This chapter section follows a nanobody (VHH) against the UPF0235 protein EPN97_10845 from Alphaproteobacteria, with residues numbered sequentially along each chain.

Target sequence: MPFKIHKQGVTVNVRLTPGARHDGIAGVVDAGDGKKALKISVRSPPEDGKANKELLALLAQEWGLPKSAFSLLSGDTNRQKVVLVAGDGQALFAQLAAWSASLD

Starting nanobody sequence: EVQLVESGGGLVQAGGSLRLSCVASGISLTGYSLAWYRQPPGNERDWVATIFREYATYADSVKGRFTVSRDNAKNTLYLQMNSLEPEDTATYYCWDTKHRIWGQGTLVTVSS

Folding the sequences together gives this model.
């Protein structure tokens, strides 16, 4: 599962592909060492935080959550990223776990 | 044609309750996240609550007072608002995350 409960909400492991033809969430993939990540493509290039901004907006839209809840905890210049979703960690985890299971 | 129509707004005294409805037509609401937002007078639209299946999350300002729910048979999203405060005065909108559409909004006015 690419989600972990955090004291400020939930963290999301992401494997980001910037500069893609199409943006989207491709599903859950192995991120090595038994860890899981959401594989996500964005159209924006990686430079100047553009891909990071598009990533956060894509997730906020997909989950119907406010953009202001989303921030990067790590991976500013790395394809492997950790995103914080601020809020009720137990409730968010339950919602996102159910959502990821619906991806099949 | 896809539409979201909110209803149930009105004038209520502080401490009162209202139940908002958002009826969808042209689509099924099943299978994706739905949200309630509100826009207080002269301010930006603020997030209130989101539901996916039976799982709901709430803004801190409404937690414990508001309950979001859905009735799939009626293709309707609900917001039960209890213990209303003047700060809850706003136009309330439903948001469909998949089709990226807003309803027209329903005005809630809470008087002290």
């Amino acid at each position: 599962m690419p989600f972990k409960i955090h004291k400020q909400g939930v963290t999301v492991n992401v494997r980001l592909t910037p500069g893609a033809r199409h943006d989207g969430i491709a599903g859950v993939v192995d991120a090595g060492d038994g860890k899981k990540a959401l594989k996500i493509s964005v159209r924006s290039p990686p430079e100047d935080g553009k891909a990071n901004k598009e990533l956060l907006a894509l997730l906020a839209q997909e989950w119907g959550l406010p953009k202001s809840a989303f921030s990067l905890l790590s991976g500013d210049t790395n394809r492997q990223k950790v995103v914080l979703v601020a809020g009720d960690g137990q409730a968010l985890f339950a919602q996102l776990a159910a959502w990821s299971a619906s991806l099949d | 044609e896809v539409q979201l129509v909110e209803s149930g707004g009105g004038l209520v005294q502080a401490g009162g309750s209202l139940r908002l409805s958002c009826v969808a037509s042209g689509i099924s609401l099943t299978g994706y996240s739905l949200a309630w937002y509100r826009q207080p007078p002269g301010n930006e639209r603020d997030w209130v609550a989101t539901i996916f299946r039976e799982y709901a999350t709430y803004a801190d300002s409404v937690k414990g007072r508001f309950t979001v729910s859905r009735d799939n048979a009626k293709n309707t999203l609900y917001l039960q608002m209890n213990s209303l405060e003047p700060e809850d005065t706003a136009t309330y909108y439903c948001w469909d995350t998949k089709h990226r559409i807003w309803g027209q909004g329903t005005l809630v006015t809470v008087s002290s």

Every structure and every statement about binding here is computed; nothing has been measured.

### Mutant 1: R53Y

The mutation R53Y, in CDR2 of the starting design, is expected to reduce affinity greatly, so the starting design remains the current lead. R53 makes only slight contact with the target's A98 and S102. With Y53, the model no longer settles on a dependable placement of the nanobody. The change removes a positive charge and adds an aromatic ring, but such light contacts do not explain so large a loss.

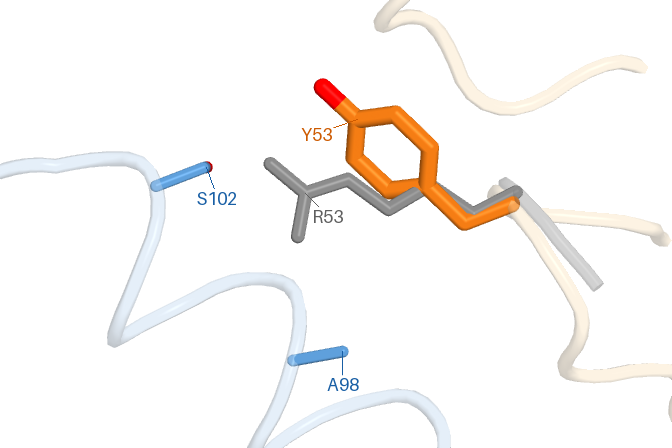
R53Y in CDR2, laid onto the current lead's pose, near the target's A98 and S102; the old side chain is gray, the new one orange and the target's residues blue. The close-ups each come from a single predicted structure, whose polar contacts are dashed; a bond that most other predictions lack is treated as absent in the text.

### Mutant 2: F52H

The CDR2 mutation F52H causes a large decrease in predicted affinity, and the current lead is unchanged. In the lead, F52 lies against the target's Q95, A98 and W99, a largely apolar patch of helix. With H52, the modelled interface becomes unreliable. A likely reason is that histidine's smaller, more polar ring is a poorer partner for A98 and W99 than phenylalanine's.

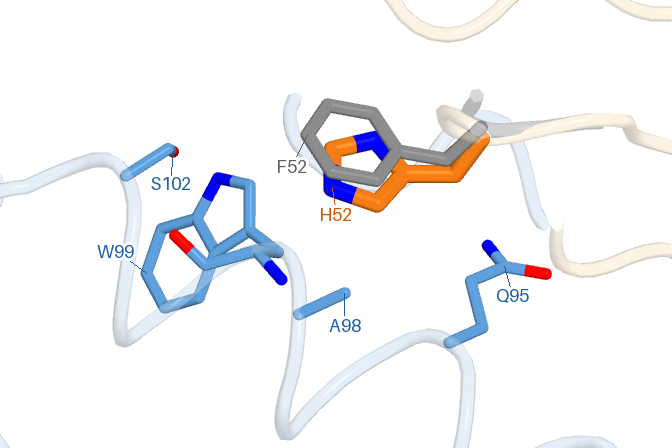
F52H, laid onto the current lead's pose, with the target's Q95, A98, W99 and S102.

### Mutant 3: S33E/R100Q

This mutant combines S33E in CDR1 with R100Q in CDR3. Predicted affinity decreases sharply, and neither mutation is kept. S33 rests against the target's W63, while R100 contacts the target's Q61. No trustworthy arrangement of the interface survives the double change. A negative charge beside the aromatic W63 may be unfavorable, but the pair was tested together, so the loss cannot be assigned to either position.

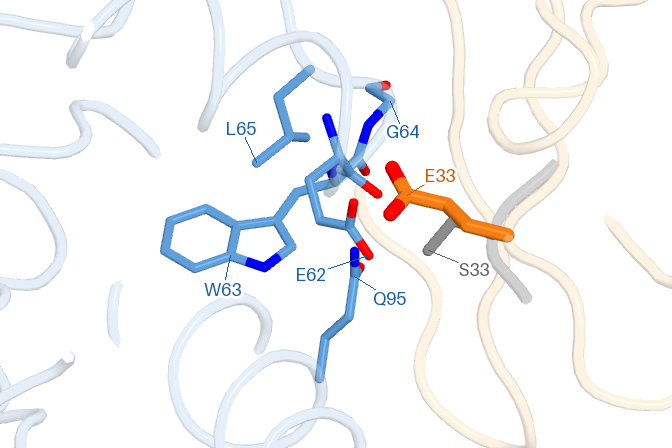
S33E, laid onto the current lead's pose, with the target's E62, W63, G64, L65 and Q95.

### Mutant 4: Y55N/T57I

Two CDR2 mutations, Y55N and T57I, are made together here. The pair is expected to reduce affinity by a wide margin, so the lead stands. Y55 covers the target's A94, Q95 and A98; T57 touches A91 and L92 and hydrogen-bonds to Q95. The model of the double mutant gives no firm binding arrangement. One plausible cause is lost chemistry at both sites, since asparagine has no ring and isoleucine's side chain cannot hydrogen-bond, though their shares remain unknown.

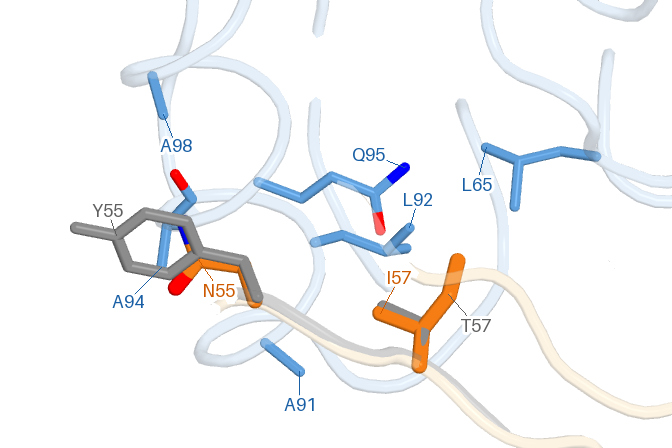
Y55N and T57I, laid onto the current lead's pose, with the target's L65, A91, L92, A94, Q95 and A98.

### Mutant 5: F52R/T57I

Here T57I is paired with F52R, also in CDR2. Predicted affinity again decreases heavily, and the current lead is retained. The mutations affect F52's contacts with the target's Q95, A98 and W99, and T57's contacts with A91, L92 and Q95. The prediction loses its confidence in how the two proteins meet. Replacing an apolar ring with a charged chain probably suits A98 and W99 badly, but T57I may contribute as well.

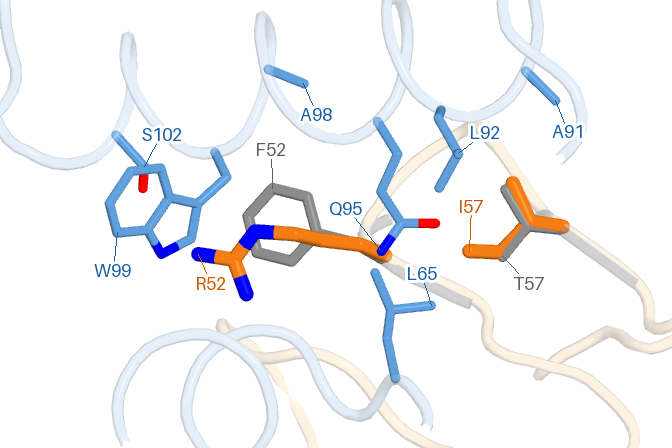
F52R and T57I, laid onto the current lead's pose, with the target's L65, A91, L92, Q95, A98, W99 and S102.

### Mutant 6: S33I/Y55I

This mutant carries S33I in CDR1 and Y55I in CDR2. Its predicted affinity decreases, plainly but less drastically than in the mutants above, and the lead does not change. The interface can still be modelled. I33 keeps the contact with the target's W63 and adds W99. I55 retains A94 and Q95 and gains a hydrogen bond from its backbone to Q95, but loses Y55's contact with A98.

Elsewhere, the binder's W95 now meets the target's Q61 and its T97 meets E62, while T50 loses its packing against G64 and T57 its hydrogen bond to Q95. The lost contacts may outweigh the gains, although the two mutations cannot be separated.

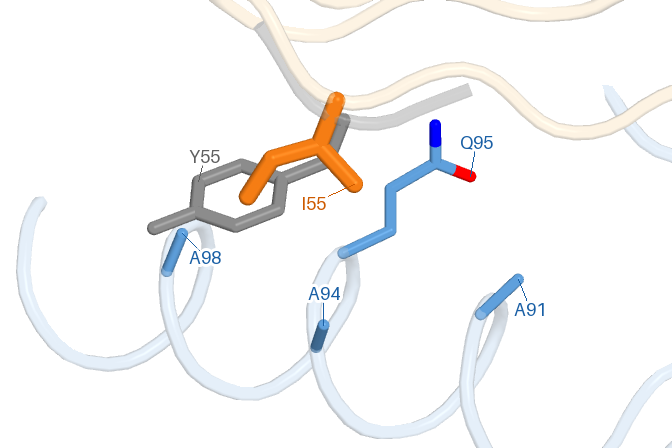
Y55I in CDR2, with the target's A91, A94, Q95 and A98.

### Mutant 7: S33I/R100Y

S33I appears again, now with R100Y in CDR3. The combination is expected to reduce affinity greatly, leaving the current lead in place. Before the change, S33 touches the target's W63 and R100 touches Q61; afterwards, the interface cannot be placed with any assurance. The R100Y mutation exchanges a flexible, positively charged chain for an aromatic one, which may suit the polar Q61 less well. Because S33I is also present, that reading is tentative.

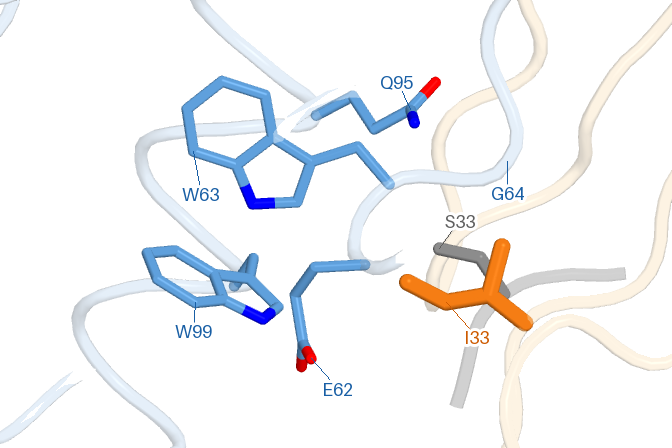
S33I, laid onto the current lead's pose, with the target's E62, W63, G64, Q95 and W99.

### Mutant 8: S33Y

S33Y is a single mutation in CDR1. It produces a large decrease in predicted affinity, and S33 stays in the lead. The serine is small and polar and rests against the target's W63. Tyrosine brings a large ring that could in principle meet that tryptophan, yet the modelled complex is not dependable. The contacts offer no clear explanation.

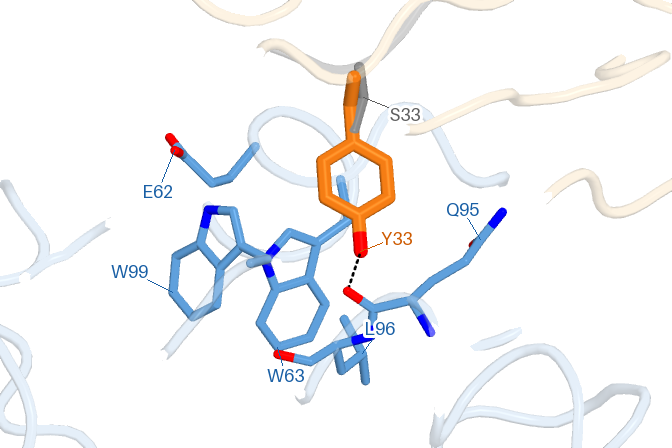
S33Y in CDR1, with the target's E62, W63, Q95, L96 and W99.

### Mutant 9: A35Q/R53Y

A35Q in CDR1 is joined to R53Y in CDR2. Predicted affinity decreases strongly, and the lead is kept. A35 has only marginal contact with the target's G64, and R53 has similarly little with A98 and S102. The double mutant has no reliable modelled interface. Since R53Y alone already gives a large loss in this same lead, the result says little about A35Q, except that it does not rescue its partner.

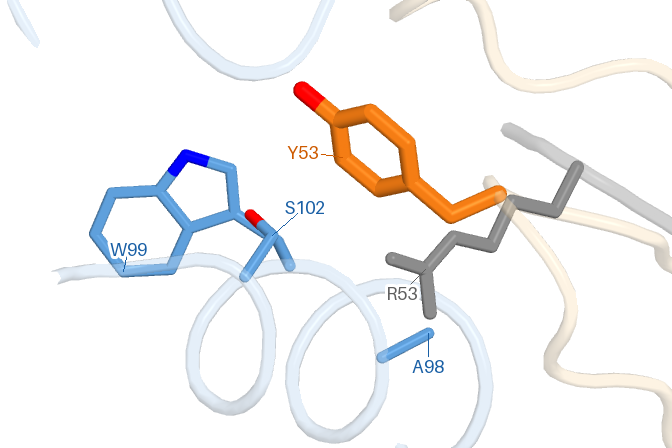
R53Y in CDR2, with the target's A98, W99 and S102.

### Mutant 10: T97Q

The mutation T97Q falls in CDR3. It is expected to reduce affinity substantially, so T97 remains. This threonine sits at the edge of the target's Q61, E62, W63 and G64, making slight contact with each. With Q97, confidence in the predicted complex disappears. Glutamine is longer than threonine and may be hard to accommodate there, although the weak original contacts do not establish this.

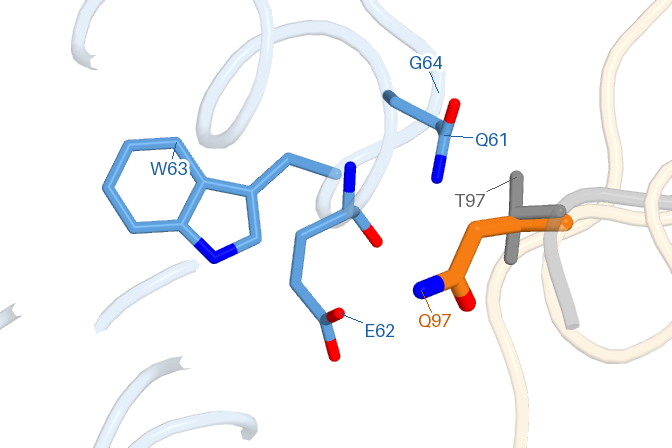
T97Q, laid onto the current lead's pose, with the target's Q61, E62, W63 and G64.

### Mutant 11: S33F/Y55V

This mutant joins S33F in CDR1 to Y55V in CDR2. Predicted affinity increases, and both mutations are carried forward in a new current lead. F33 keeps S33's contact with the target's W63 and extends it to Q95 and W99. V55 still meets A94 and Q95 but gives up A98; its backbone gains a hydrogen bond to Q95, as does the backbone of T50.

The broader apolar contact made by F33 is a reasonable explanation. The two mutations arrive together, however, so this comparison alone cannot divide the gain between them.

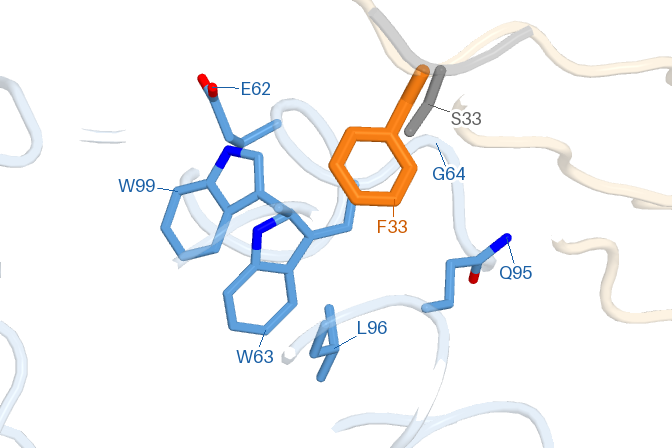
S33F in CDR1, with the target's E62, W63, G64, Q95, L96 and W99.

### Mutant 12: V55Y

V55Y returns position 55 in CDR2 to tyrosine, while F33 is retained. Predicted affinity increases again, and this mutant becomes the current lead. Y55 recovers the contact with the target's A98 while keeping A94, Q95 and the backbone hydrogen bond to Q95. F33 also reaches L96, and R100 gains a hydrogen bond to Q61.

As a single change, it shows that tyrosine is predicted to serve better than valine beside F33, probably because its larger side chain covers more of the helix.

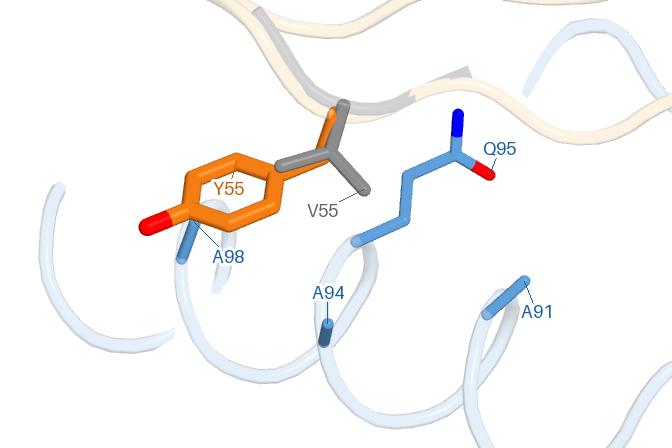
V55Y in CDR2, with the target's A91, A94, Q95 and A98.

### Mutant 13: F33K/Y55F

F33K in CDR1 and Y55F in CDR2 are introduced together. The mutant shows a large decrease in predicted affinity, and the lead keeps F33 and Y55. In that lead, F33 lies against the target's W63, Q95, L96 and W99, while Y55 covers A94, Q95 and A98. The double mutant yields no convincing interface. Placing a charged lysine among mostly apolar neighbors is the likelier problem, since Y55F only removes a hydroxyl, but the pair does not prove it.

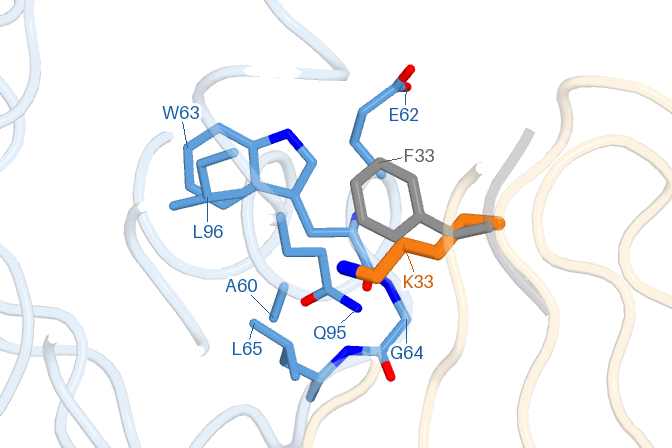
F33K, laid onto the current lead's pose, with the target's A60, E62, W63, G64, L65, Q95 and L96.

### Mutant 14: T50V/F52I

The next mutant changes two CDR2 positions, T50V and F52I. Together they are expected to reduce affinity greatly, and neither enters the lead. T50's side chain hydrogen-bonds to the backbone of the target's G64, and its own backbone bonds to Q95; F52 now contacts A98 and W99. The model cannot place the altered binder securely. Valine's side chain cannot make the hydrogen bond to G64, which may contribute alongside the loss of F52's ring.

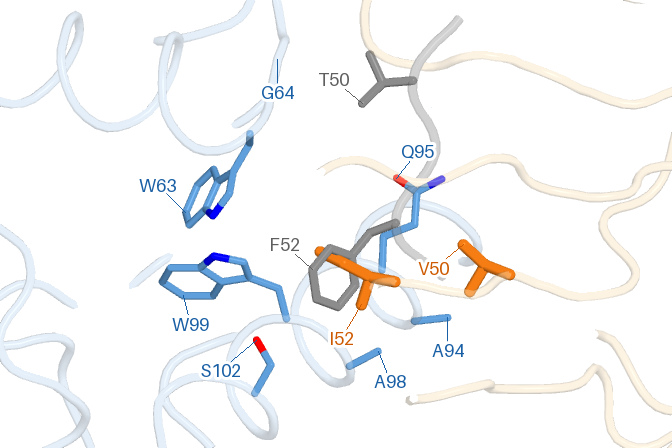
T50V and F52I in CDR2, with the target's W63, G64, A94, Q95, A98, W99 and S102.

### Mutant 15: T50S/R53L

T50S is combined with R53L, both in CDR2. Predicted affinity decreases by a large amount, and the current lead persists. T50 is bonded to the target's G64 and Q95, whereas R53 only grazes A98 and S102. The resulting complex is not confidently modelled. Serine keeps a hydroxyl, so lost hydrogen-bonding ability is not an obvious cause; the contacts leave the result unexplained, and the two mutations are not separated.

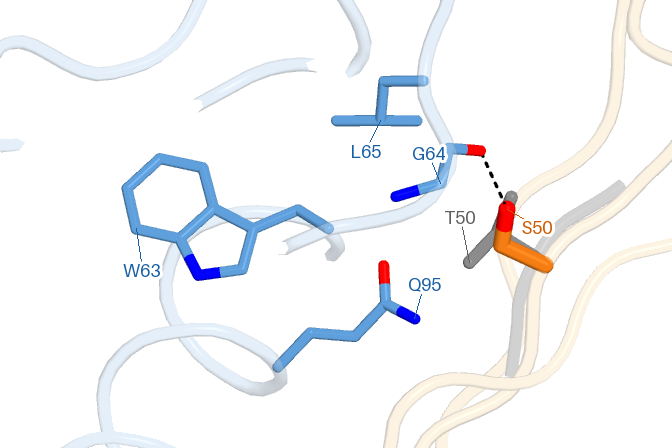
T50S in CDR2, with the target's W63, G64, L65 and Q95.

### Mutant 16: F33L

F33L is a single CDR1 mutation. It is expected to reduce affinity greatly, so F33 is retained. The phenylalanine meets the target's W63, Q95, L96 and W99, and with L33 that interface is no longer predicted with confidence. Leucine is also apolar but lacks an aromatic ring, which suggests that general greasiness is not enough beside the two tryptophans.

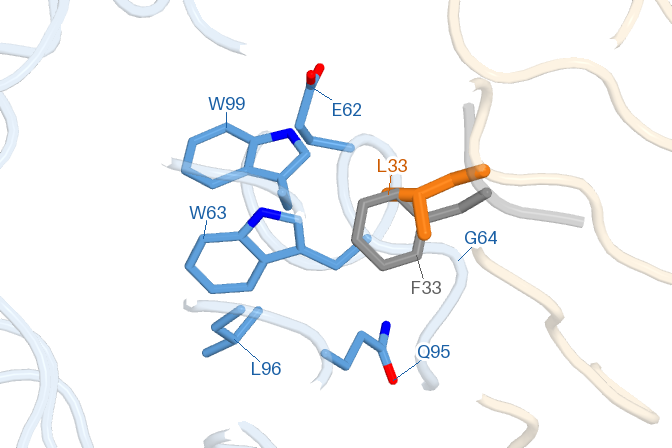
F33L in CDR1, with the target's E62, W63, G64, Q95, L96 and W99.

### Mutant 17: I51F/F52P

I51F and F52P alter neighboring positions in CDR2. Predicted affinity falls steeply, and the lead is unaltered. I51 has little contact with the target's Q95, while F52 rests on A98 and W99. The double mutant gives no stable prediction of the interface. Proline lacks F52's aromatic ring and restricts the backbone, either of which could be harmful, but a contribution from I51F cannot be excluded.

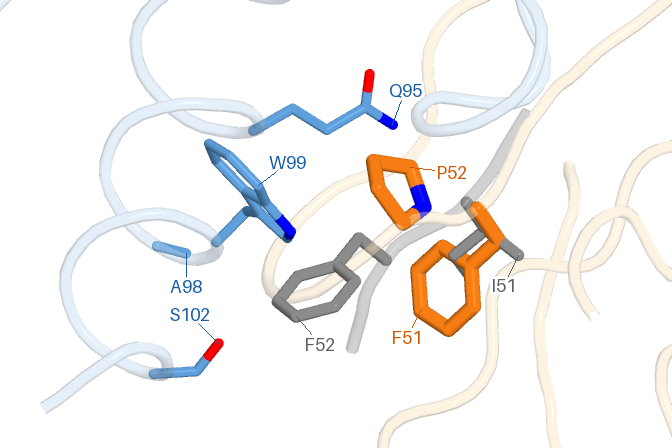
I51F and F52P, laid onto the current lead's pose, with the target's Q95, A98, W99 and S102.

### Mutant 18: F52V

F52V is tested alone in CDR2. The mutation brings a large decrease in predicted affinity, and F52 remains in the lead. Valine is apolar, like phenylalanine, but smaller and without a ring. The contacts with the target's A98 and W99 are no longer supported by a confident model, probably because valine offers too little surface to replace them.

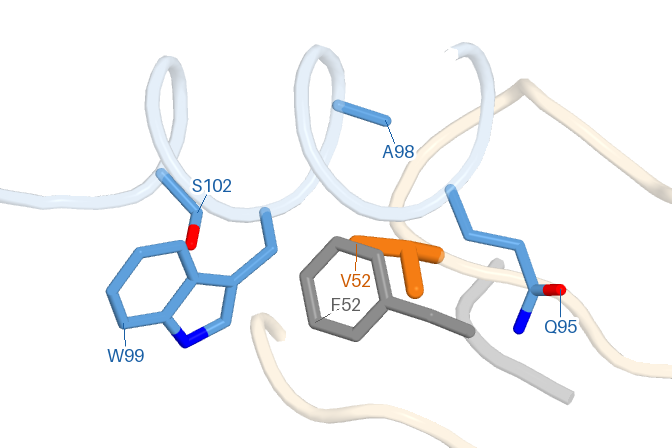
F52V in CDR2, with the target's Q95, A98, W99 and S102.

### The final design

The best design overall is mutant 12. Because V55Y restores the original tyrosine, the design differs from the starting nanobody only by S33F. That single mutation therefore accounts for a large predicted gain over the start, and the final interface is modelled with confidence.

Final nanobody sequence: EVQLVESGGGLVQAGGSLRLSCVASGISLTGYFLAWYRQPPGNERDWVATIFREYATYADSVKGRFTVSRDNAKNTLYLQMNSLEPEDTATYYCWDTKHRIWGQGTLVTVSS

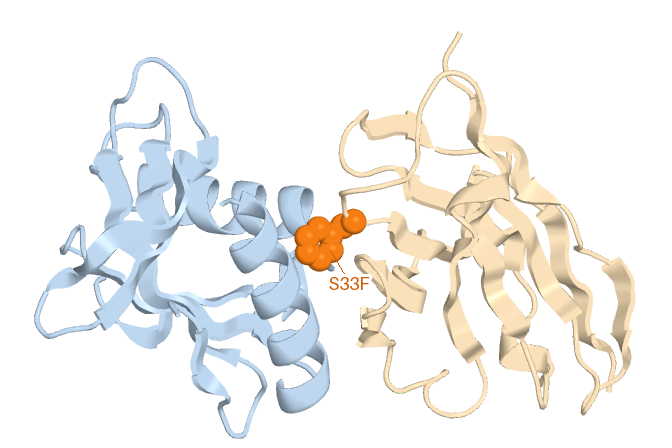
The whole final complex, with the target pale blue, the binder pale orange and the side chain that differs from the start shown as orange spheres.

### What this target wants from a binder

The predictions favor a binder that lays aromatic side chains along the target helix containing A91 to S102 and also reaches W63. Position 33 carries the clearest lesson. Phenylalanine is favored there, against W63, Q95, L96 and W99. Leucine and tyrosine each fail as single mutations, so neither an apolar side chain nor an aromatic ring is sufficient by itself. Glutamate and lysine also fare badly, though only in combination with other changes.

At position 52, the predictions favor keeping phenylalanine against A98 and W99. Histidine and valine fail alone; arginine, isoleucine and proline fail in pairs. Position 55 favors tyrosine over valine when F33 is present, with contact across A94, Q95 and A98. Isoleucine, asparagine and phenylalanine were tried there only alongside other mutations, so their own effects are uncertain.

Polar contacts frame this apolar center. T50 bonds to G64 and Q95, T57 to Q95, and R100 to Q61. Keeping these hydrogen-bonding side chains is the cautious choice, although every replacement at the three positions came with a second mutation. W47, against G64, L65 and P66, and K63, in a salt bridge with D88, also support the modelled interface but were never varied.

Finally, light contact does not mean freedom to mutate. R53Y and T97Q are each predicted to be costly alone, for reasons the contacts do not reveal. The predictions favor leaving R53 and T97 unchanged, keeping charge away from position 33, and avoiding smaller or more polar replacements for F52.